The target was an HTH hxlR-type domain-containing protein from Methanobacteriaceae, possibly a single domain of the full protein.

Target sequence: MTLNPRKLEYYERKYERNPVEEAVKYLSNKWTLHILRDLFLGKCRFNEFNANRKSLDNKSLSRCLKTMENNGLIYKVIDENDSRNTQYFLTDKGRSFNRVFYELLLFAIENDEDNEFYSDYEKDELKEMYKEILEIA

Starting nanobody (VHH), numbered sequentially along the chain: QVQLQESGGGLVQPGGSLRLSCAASGSSGSLIVMGWYRQAPGKQRELVAAILEKGYAHYADSVKGRFTISRDNAKNTVYLQMNSLKPEDTAVYYCTAVPENSQVLYWGQGTQVTVSS

Co-folded model of the target and the binder:
């Protein structure tokens, strides 16, 4: 297979966009990955997303969920009679982020030099656990 | 508009099983989420399980491994298989459905599940 760098440059100029940069816009809110993980774990209610992140205040969480909804990553489900029953679910588009999330985990583990944070055993466990959580074969 | 009819509730001994069913009618489009809530006496109504149209399921931690949600999209019907039932599972169980076009929860009338010896 021969790489043609001029064809890549042509596509970027023709469409006035870099496709990787366009994908990164879905991660512009720093809390997006935290909320994505929680959604894959089966959490779906507002108070579940900030339970383990005390620095994530309600205003920031609300703004992140709204951005994710506007970007088509989640559905917001409303109970008109009780706002405490509002739920959030991944769309198909949002769920397709699973492999992106997993590659970020792999990058972090591979760059945990001298096992500063995790043992080799714990790194293997994290990989297996996240494959299951993210529904990766 | 969306009308939900539950069945399958009842009295069962601890460790027993029940299967709840709920058929939806009156929807003009697909139901993106179907699910079950429960409300025990003196408690707030809580989500038990939800299932998306493509079959992705979400469970409350208290029921993981014991309850299984499934749906039959052709019949617009959701099921909750409840195994290894405990007295703490005693509640009124409410079926829910969410149409794609409104994204608003619709509720059934509820069915009583009682786990007692």
């Amino acid at each position: 297979m021969t790489l043609n760098p001029r064809k890549l440059e042509y596509y970027e100029r023709k469409y006035e966009r870099n496709p990787v940069e366009e994908a990164v816009k879905y991660l512009s809110n720093k809390w997006t990955l935290h909320i994505l993980r929680d959604l894959f774990l089966g959490k779906c209610r507002f108070n579940e997303f900030n339970a383990n992140r005390k620095s994530l205040d309600n205003k920031s969480l609300s703004r992140c969920l709204k951005t994710m909804e506007n970007n088509g990553l989640i559905y917001k489900v409303i109970d008109e009679n009780d706002s405490r029953n509002t739920q959030y679910f991944l769309t198909d588009k949002g769920r397709s982020f699973n492999r992106v999330f997993y590659e970020l985990l792999l990058f972090a583990i591979e760059n945990d030099e001298d096992n500063e944070f995790y043992s080799d055993y714990e790194k293997d466990e994290l990989k297996e656990m996240y494959k299951e959580i993210l529904e990766i074969a | 508009q969306v009308q939900l009819q539950e069945s399958g509730g009842g009295l069962v001994q601890p460790g027993g099983s029940l299967r709840l069913s709920c058929a939806a009618s009156g929807s003009s489009g697909s139901l993106i989420v179907m699910g079950w809530y429960r409300q025990a006496p003196g408690k707030q109504r809580e989500l038990v399980a939800a299932i998306l149209e493509k079959g992705y399921a979400h469970y409350a931690d208290s029921v993981k491994g014991r309850f299984t949600i499934s749906r039959d999209n052709a019949k617009n019907t959701v099921y909750l298989q409840m195994n290894s039932l405990k007295p703490e599972d005693t509640a009124v169980y409410y079926c829910t459905a969410v149409p794609e076009n409104s994204q608003v929860l619709y509720w059934g009338q509820g069915t009583q599940v009682t786990v007692s010896s």

All structures and outcomes described here were predicted by computer, and none has been tested experimentally.

The variant p.Ala50Gly + p.Leu52Phe ranked worse than its parent, the starting nanobody. Both CDR2 residues had rested against the target's Phe89, but the variant could not be placed reliably. Glycine removes a methyl group and loosens the backbone, while phenylalanine adds a rigid ring, so either could have disturbed the fit.

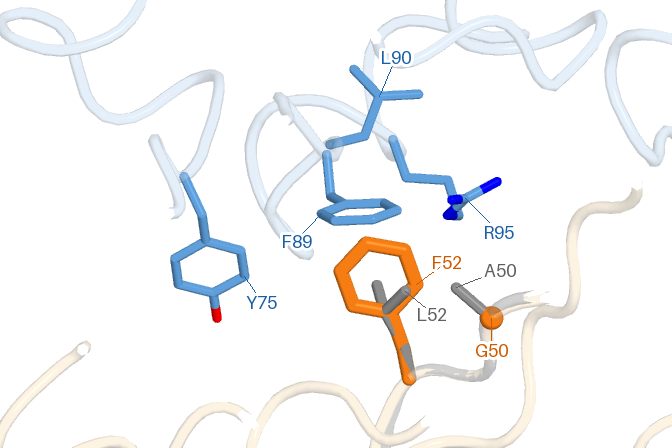
p.Ala50Gly + p.Leu52Phe on the parent's pose near the target's Tyr75 and Phe89, with old side chains gray, new ones orange and target residues blue. Dashes in these pictures mark polar contacts in a single prediction; a bond that most other predictions lack is treated as absent in the text.

With p.Ile32Val + p.Leu52Phe + p.Gln103Ser, the design came out behind in the prediction. In the parent, Ile32 of CDR1 touched the target's Tyr75, and Gln103 of CDR3 made a backbone hydrogen bond with the target's Ile78. The variant's pose was uncertain. Phe52 had now appeared in both setbacks, though never alone.

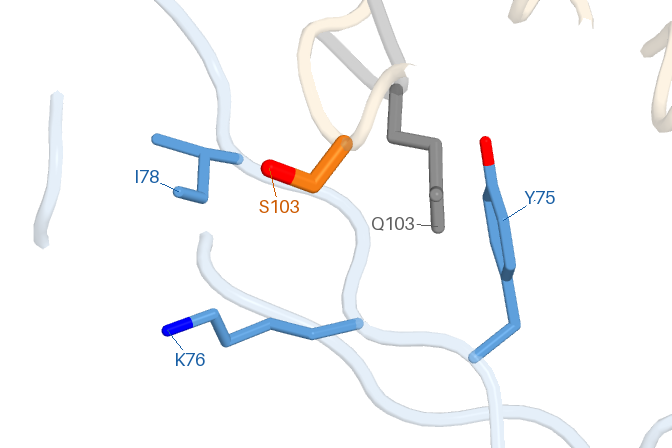
p.Gln103Ser beside the target's Tyr75, Lys76 and Ile78.

On its own, p.Gln103Arg was computed to be unfavorable, and it yielded no dependable pose. Arginine can make the same backbone bond to the target's Ile78 as glutamine, so the old contact did not explain the result.

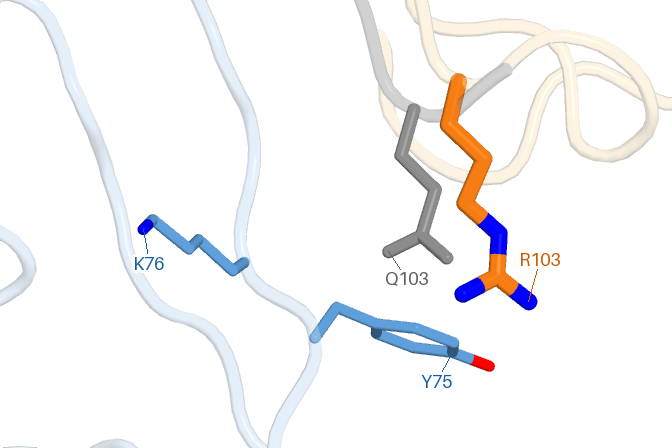
p.Gln103Arg on the parent's pose, near the target's Tyr75 and Lys76.

The pair p.Val33Leu + p.Leu105Arg ranked worse. Val33 in CDR1 had touched the target's Phe89, while Leu105 in CDR3 lay against the target's Val77 and Asp79 and bonded to Ile78 backbone to backbone. No clear pose emerged. A charge beside Val77 may have been costly, or leucine may have been the wrong shape at 33.

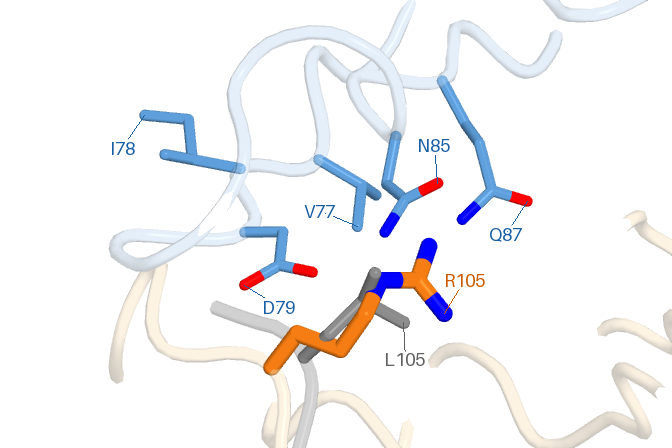
p.Leu105Arg on the parent's pose, near the target's Val77, Ile78 and Asp79.

The combination p.Val33Ile + p.Lys54Ser + p.Gln103Arg came out ahead in the prediction and became the parent. Ile33, a carbon larger than valine, kept the contact with the target's Phe89 and also reached Tyr75. In CDR2, Ser54 replaced lysine's salt bridge to the target's Asp92 with a hydrogen bond. Arg103 retained the backbone bond to Ile78 and laid its side chain against Tyr75. Nearby, the binder's Leu47 gained contact with Phe89, and its Leu52 shifted from Phe89 to Tyr75.

Fuller coverage of the target's aromatic rings plausibly helped, but no single mutation could be credited. Arg103 had been unfavorable alone, so either its effect depended on its partners or they outweighed it.

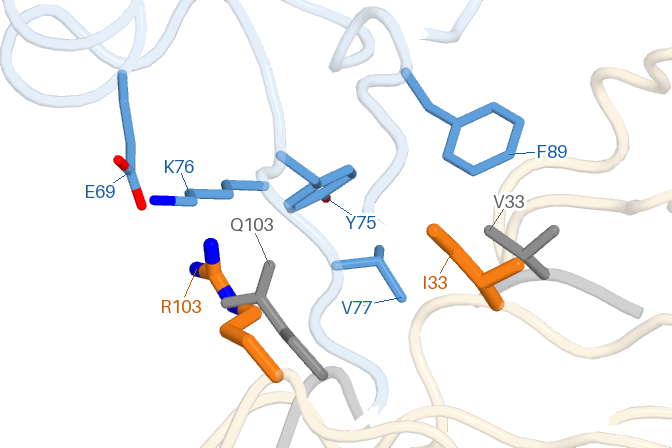
p.Gln103Arg and p.Val33Ile with the target's Tyr75, Val77 and Phe89.

The variant p.Tyr56Arg + p.Val98Ile ranked far worse, with no trustworthy placement on the target. Tyr56 of CDR2 had lain against the target's Arg95, and Val98 of CDR3 against its Val77. An aromatic ring suits the flat, positive end of an arginine, whereas a second arginine could repel it. Ile98 may also have crowded a close fit.

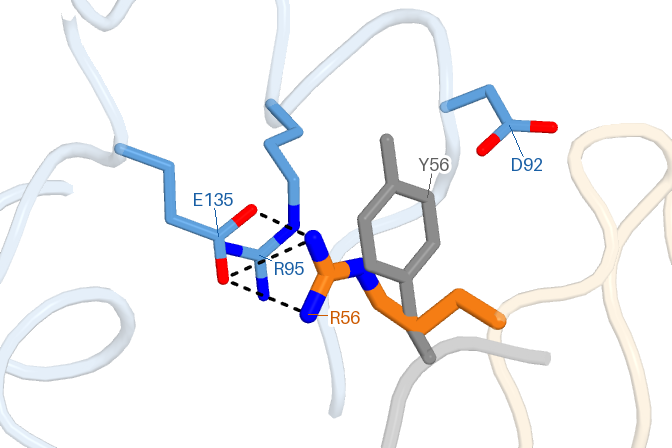
p.Tyr56Arg near the target's Asp92, Arg95 and Glu135.

For p.Tyr56Phe + p.Leu105Val, the computed effect was strongly unfavorable, and the pose was again unresolved. Phe56 kept a ring to offer the target's Arg95 but lacked the hydroxyl, and Val105 had less reach toward the target's Val77 than leucine. Either loss could have mattered.

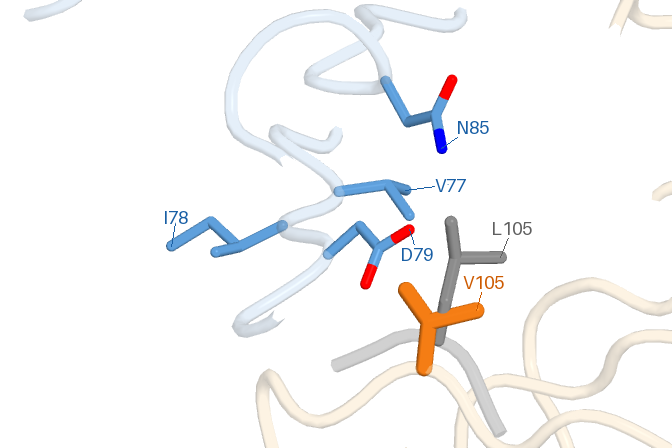
p.Leu105Val on the parent's pose, beside the target's Val77, Ile78 and Asp79.

The pairing p.Tyr56Arg + p.Leu105Ala came out far behind in the prediction. It removed the ring facing the target's Arg95 and most of the side chain covering its Val77, and the nanobody found no convincing position. Since both sites changed together, their contributions could not be separated.

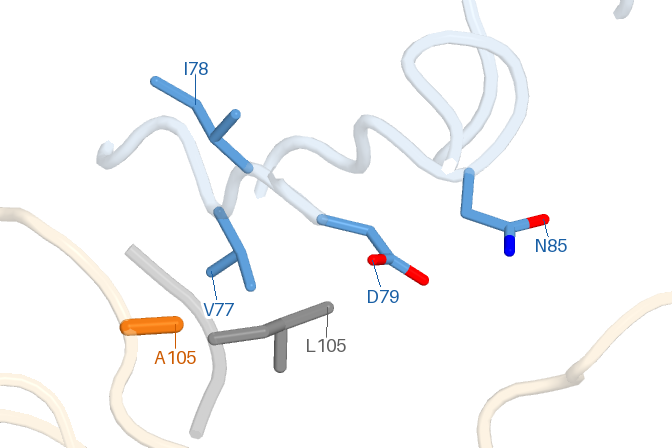
p.Leu105Ala beside the target's Val77, Ile78 and Asp79.

The single mutation p.Leu105Met ranked better and was carried forward. Met105 kept the contact with the target's Val77 and the backbone bond to Ile78, gave up touching Asp79, and added a contact with Phe89 and a backbone bond to Glu80. A long, flexible, nonpolar chain seemed to suit this site, which was consistent with the poor showing of variants carrying arginine, valine or alanine here. The effects also spread: the binder's Leu47 met the target's Cys44, its Leu52 met Thr91 and Asp92, and its His58 lost both its hydrogen bond and its packing with Gly42.

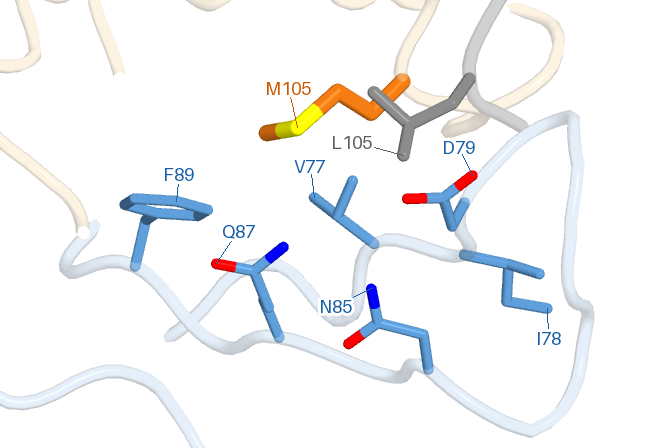
p.Leu105Met among the target's Val77, Ile78, Asp79 and Phe89.

Together, p.Ala50Ile + p.His58Met were computed to be favorable, giving a new parent. Both CDR2 positions had touched the target's Phe89 and still did. Ile50 offered that ring more nonpolar surface than alanine, and Met58 restored contact with the target's Gly42, although the binder's Leu47 left Cys44. A more hydrophobic enclosure for Phe89 was a likely reason for the gain, but neither mutation was tested separately.

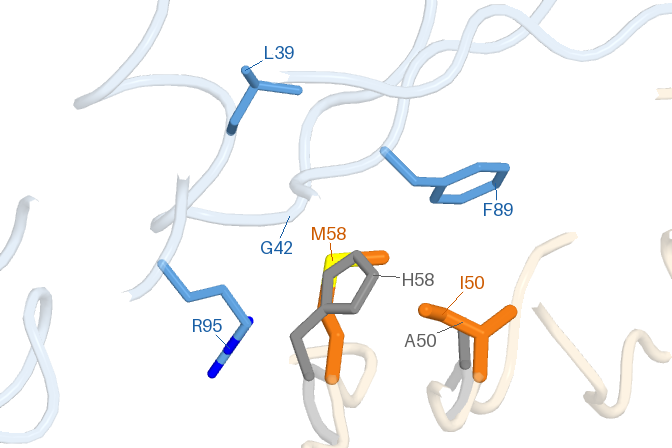
p.His58Met and p.Ala50Ile near the target's Leu39, Gly42 and Phe89.

The variant p.Ile32Leu + p.Tyr106Pro came out behind in the prediction. Leu32 still met the target's Tyr75. In CDR3, Tyr106 had rested on the target's Glu80, which proline only grazed, and the binder's neighboring Trp107 stopped packing against it too. Proline's small ring and constrained backbone may have loosened this end of the loop, though a cost from Leu32 could not be excluded.

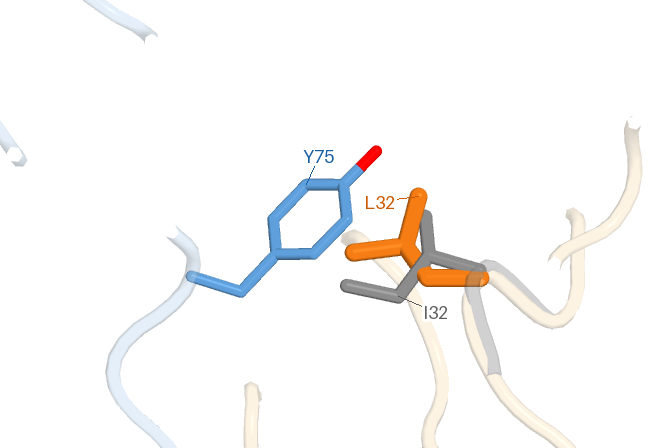
p.Ile32Leu beside the target's Tyr75.

With p.Tyr56His + p.Met58Leu + p.Tyr106Gly, the design ranked worse. His56 still lay against the target's Arg95, and Leu58 against its Gly42 and Phe89, but Gly106 made no lasting contact. The binder's Met105 and Trp107 lost their backbone bonds to the target's Glu80, and Met105 also left Phe89, while Leu52 picked up Tyr75. The losses clustered around position 106, suggesting that glycine had slackened CDR3, without proving it responsible.

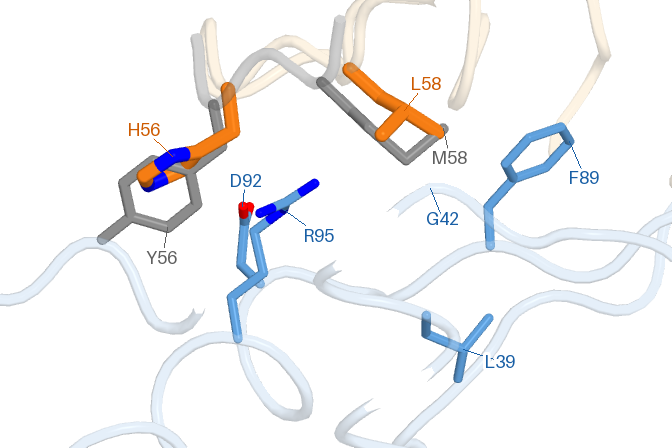
p.Met58Leu and p.Tyr56His near the target's Gly42, Phe89 and Arg95.

The triple mutation p.Arg103Val + p.Val104Ala + p.Tyr106Glu was computed to be highly unfavorable, and no reliable complex was obtained. It shortened the CDR3 side chains that had touched the target's Tyr75 and Glu80. It also put a negative charge at 106, where repulsion from Glu80 would be expected.

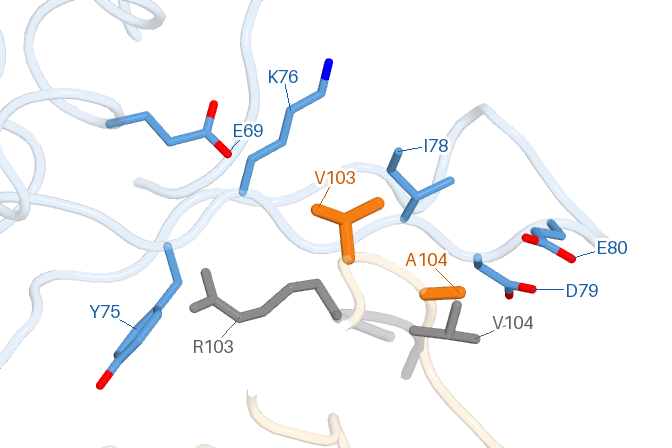
p.Arg103Val and p.Val104Ala along the target's Tyr75, Ile78 and Glu80.

The mutation p.Tyr106His ranked about level with the parent and was not kept. Histidine preserved the packing against the target's Glu80 and added a hydrogen bond to it. A flat aromatic side chain appeared sufficient here, and the new bond may merely have replaced bonds to water.

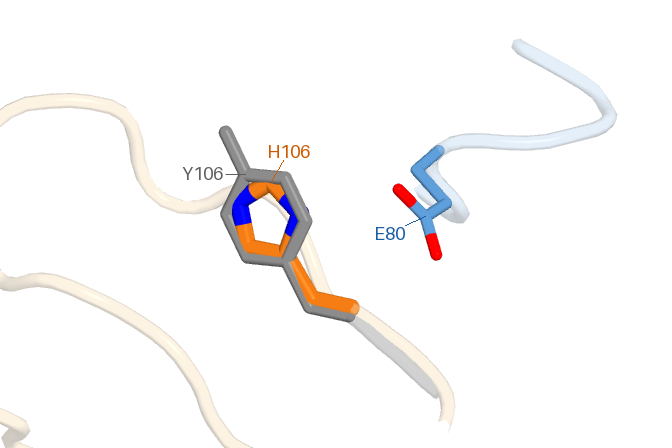
p.Tyr106His beside the target's Glu80.

For p.Arg103Trp + p.Met105Phe, the ranking was far worse, and the pose could not be established. The parent's flexible side chains had fitted against the target's Tyr75, Val77 and Phe89 while their backbones paired with Ile78. Bulky, rigid rings may have been unable to do both, despite being hydrophobic.

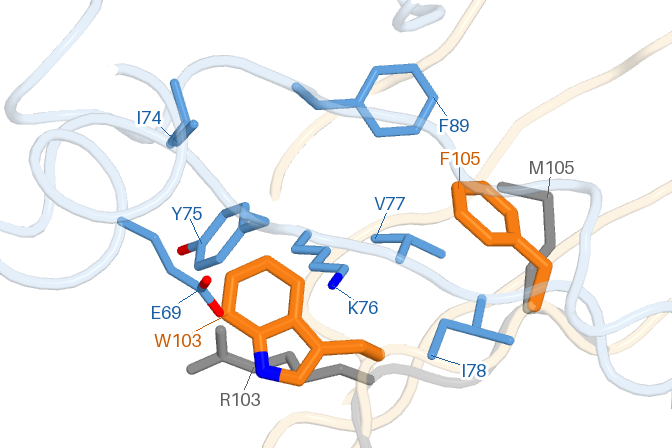
p.Met105Phe and p.Arg103Trp on the parent's pose, near the target's Tyr75, Val77, Ile78 and Phe89.

The mutation p.Val104Leu was computed to be roughly neutral, so the parent stayed. Leucine touched the target's Ile78 as well as the Glu80 that valine had met, but the binder's Trp107 lost its backbone bond and packing with Glu80. These changes may have offset each other.

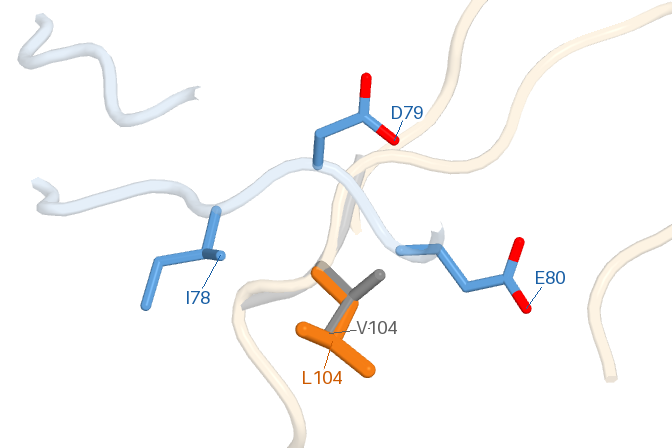
p.Val104Leu beside the target's Ile78, Asp79 and Glu80.

With p.Val104Ile, the design came out about even in the prediction and was not adopted. Isoleucine rested on the target's Glu80 just as valine had, and its extra carbon found no new partner.

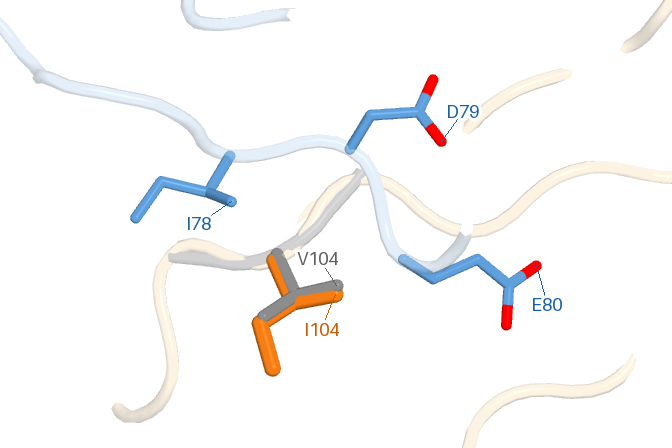
p.Val104Ile near the target's Ile78, Asp79 and Glu80.

The mutation p.Val104Asn left the ranking essentially unchanged, and the parent was retained. Asn104 touched the target's Glu80 and hydrogen-bonded to its backbone, and the binder's Leu52 gained Tyr75. Meanwhile, the binder's Met105 lost its Glu80 bond and Phe89 contact, and its Tyr106 left Glu80. Position 104 thus tolerated polar and nonpolar residues, and those particular Met105 contacts did not seem indispensable.

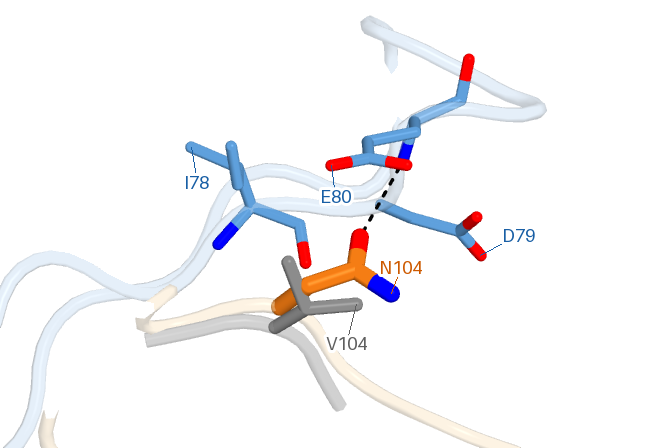
p.Val104Asn with the target's Ile78, Asp79 and Glu80.

The best design overall carried p.Val33Ile + p.Ala50Ile + p.Lys54Ser + p.His58Met + p.Gln103Arg + p.Leu105Met. It ranked far better than the starting nanobody, and its interface was predicted with confidence.

Final sequence: QVQLQESGGGLVQPGGSLRLSCAASGSSGSLIIMGWYRQAPGKQRELVAIILESGYAMYADSVKGRFTISRDNAKNTVYLQMNSLKPEDTAVYYCTAVPENSRVMYWGQGTQVTVSS

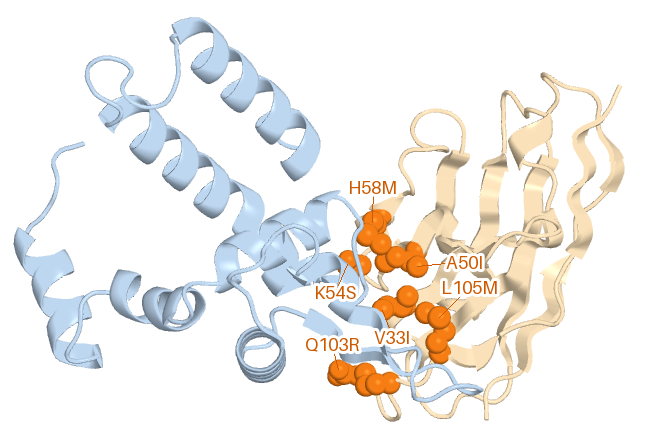
The final complex, with the target pale blue, the binder pale orange and the side chains that differ from the start shown as orange spheres.

The predictions favored a binder that covered the target's strand residues Tyr75, Val77 and Phe89 with aliphatic side chains: isoleucine at 32, 33 and 50, valine at 98, and methionine at 58 and 105. Of these, only Met105 was shown to help by itself. CDR3 paired its backbone with the target's Ile78 through positions 103 and 105, and Arg103 against Tyr75 was favored only in combination.

Around that core, the preferred binder placed Leu52 and Ser54 at the target's Asp92, Tyr56 against Arg95, and tyrosine or histidine at 106 against Glu80. The framework contributed too, with Tyr37 hydrogen-bonded to the target's Gln87 and Trp107 to its Asp79 and Glu80. Position 104 accepted valine, leucine, isoleucine or asparagine about equally.

The predictions disfavored variants that put phenylalanine at 52, replaced Tyr56, made 105 short or charged, put large rings at both 103 and 105, or put proline, glycine or glutamate at 106. Each of these changes came with other mutations, so they remained warnings about combinations rather than proven individual effects.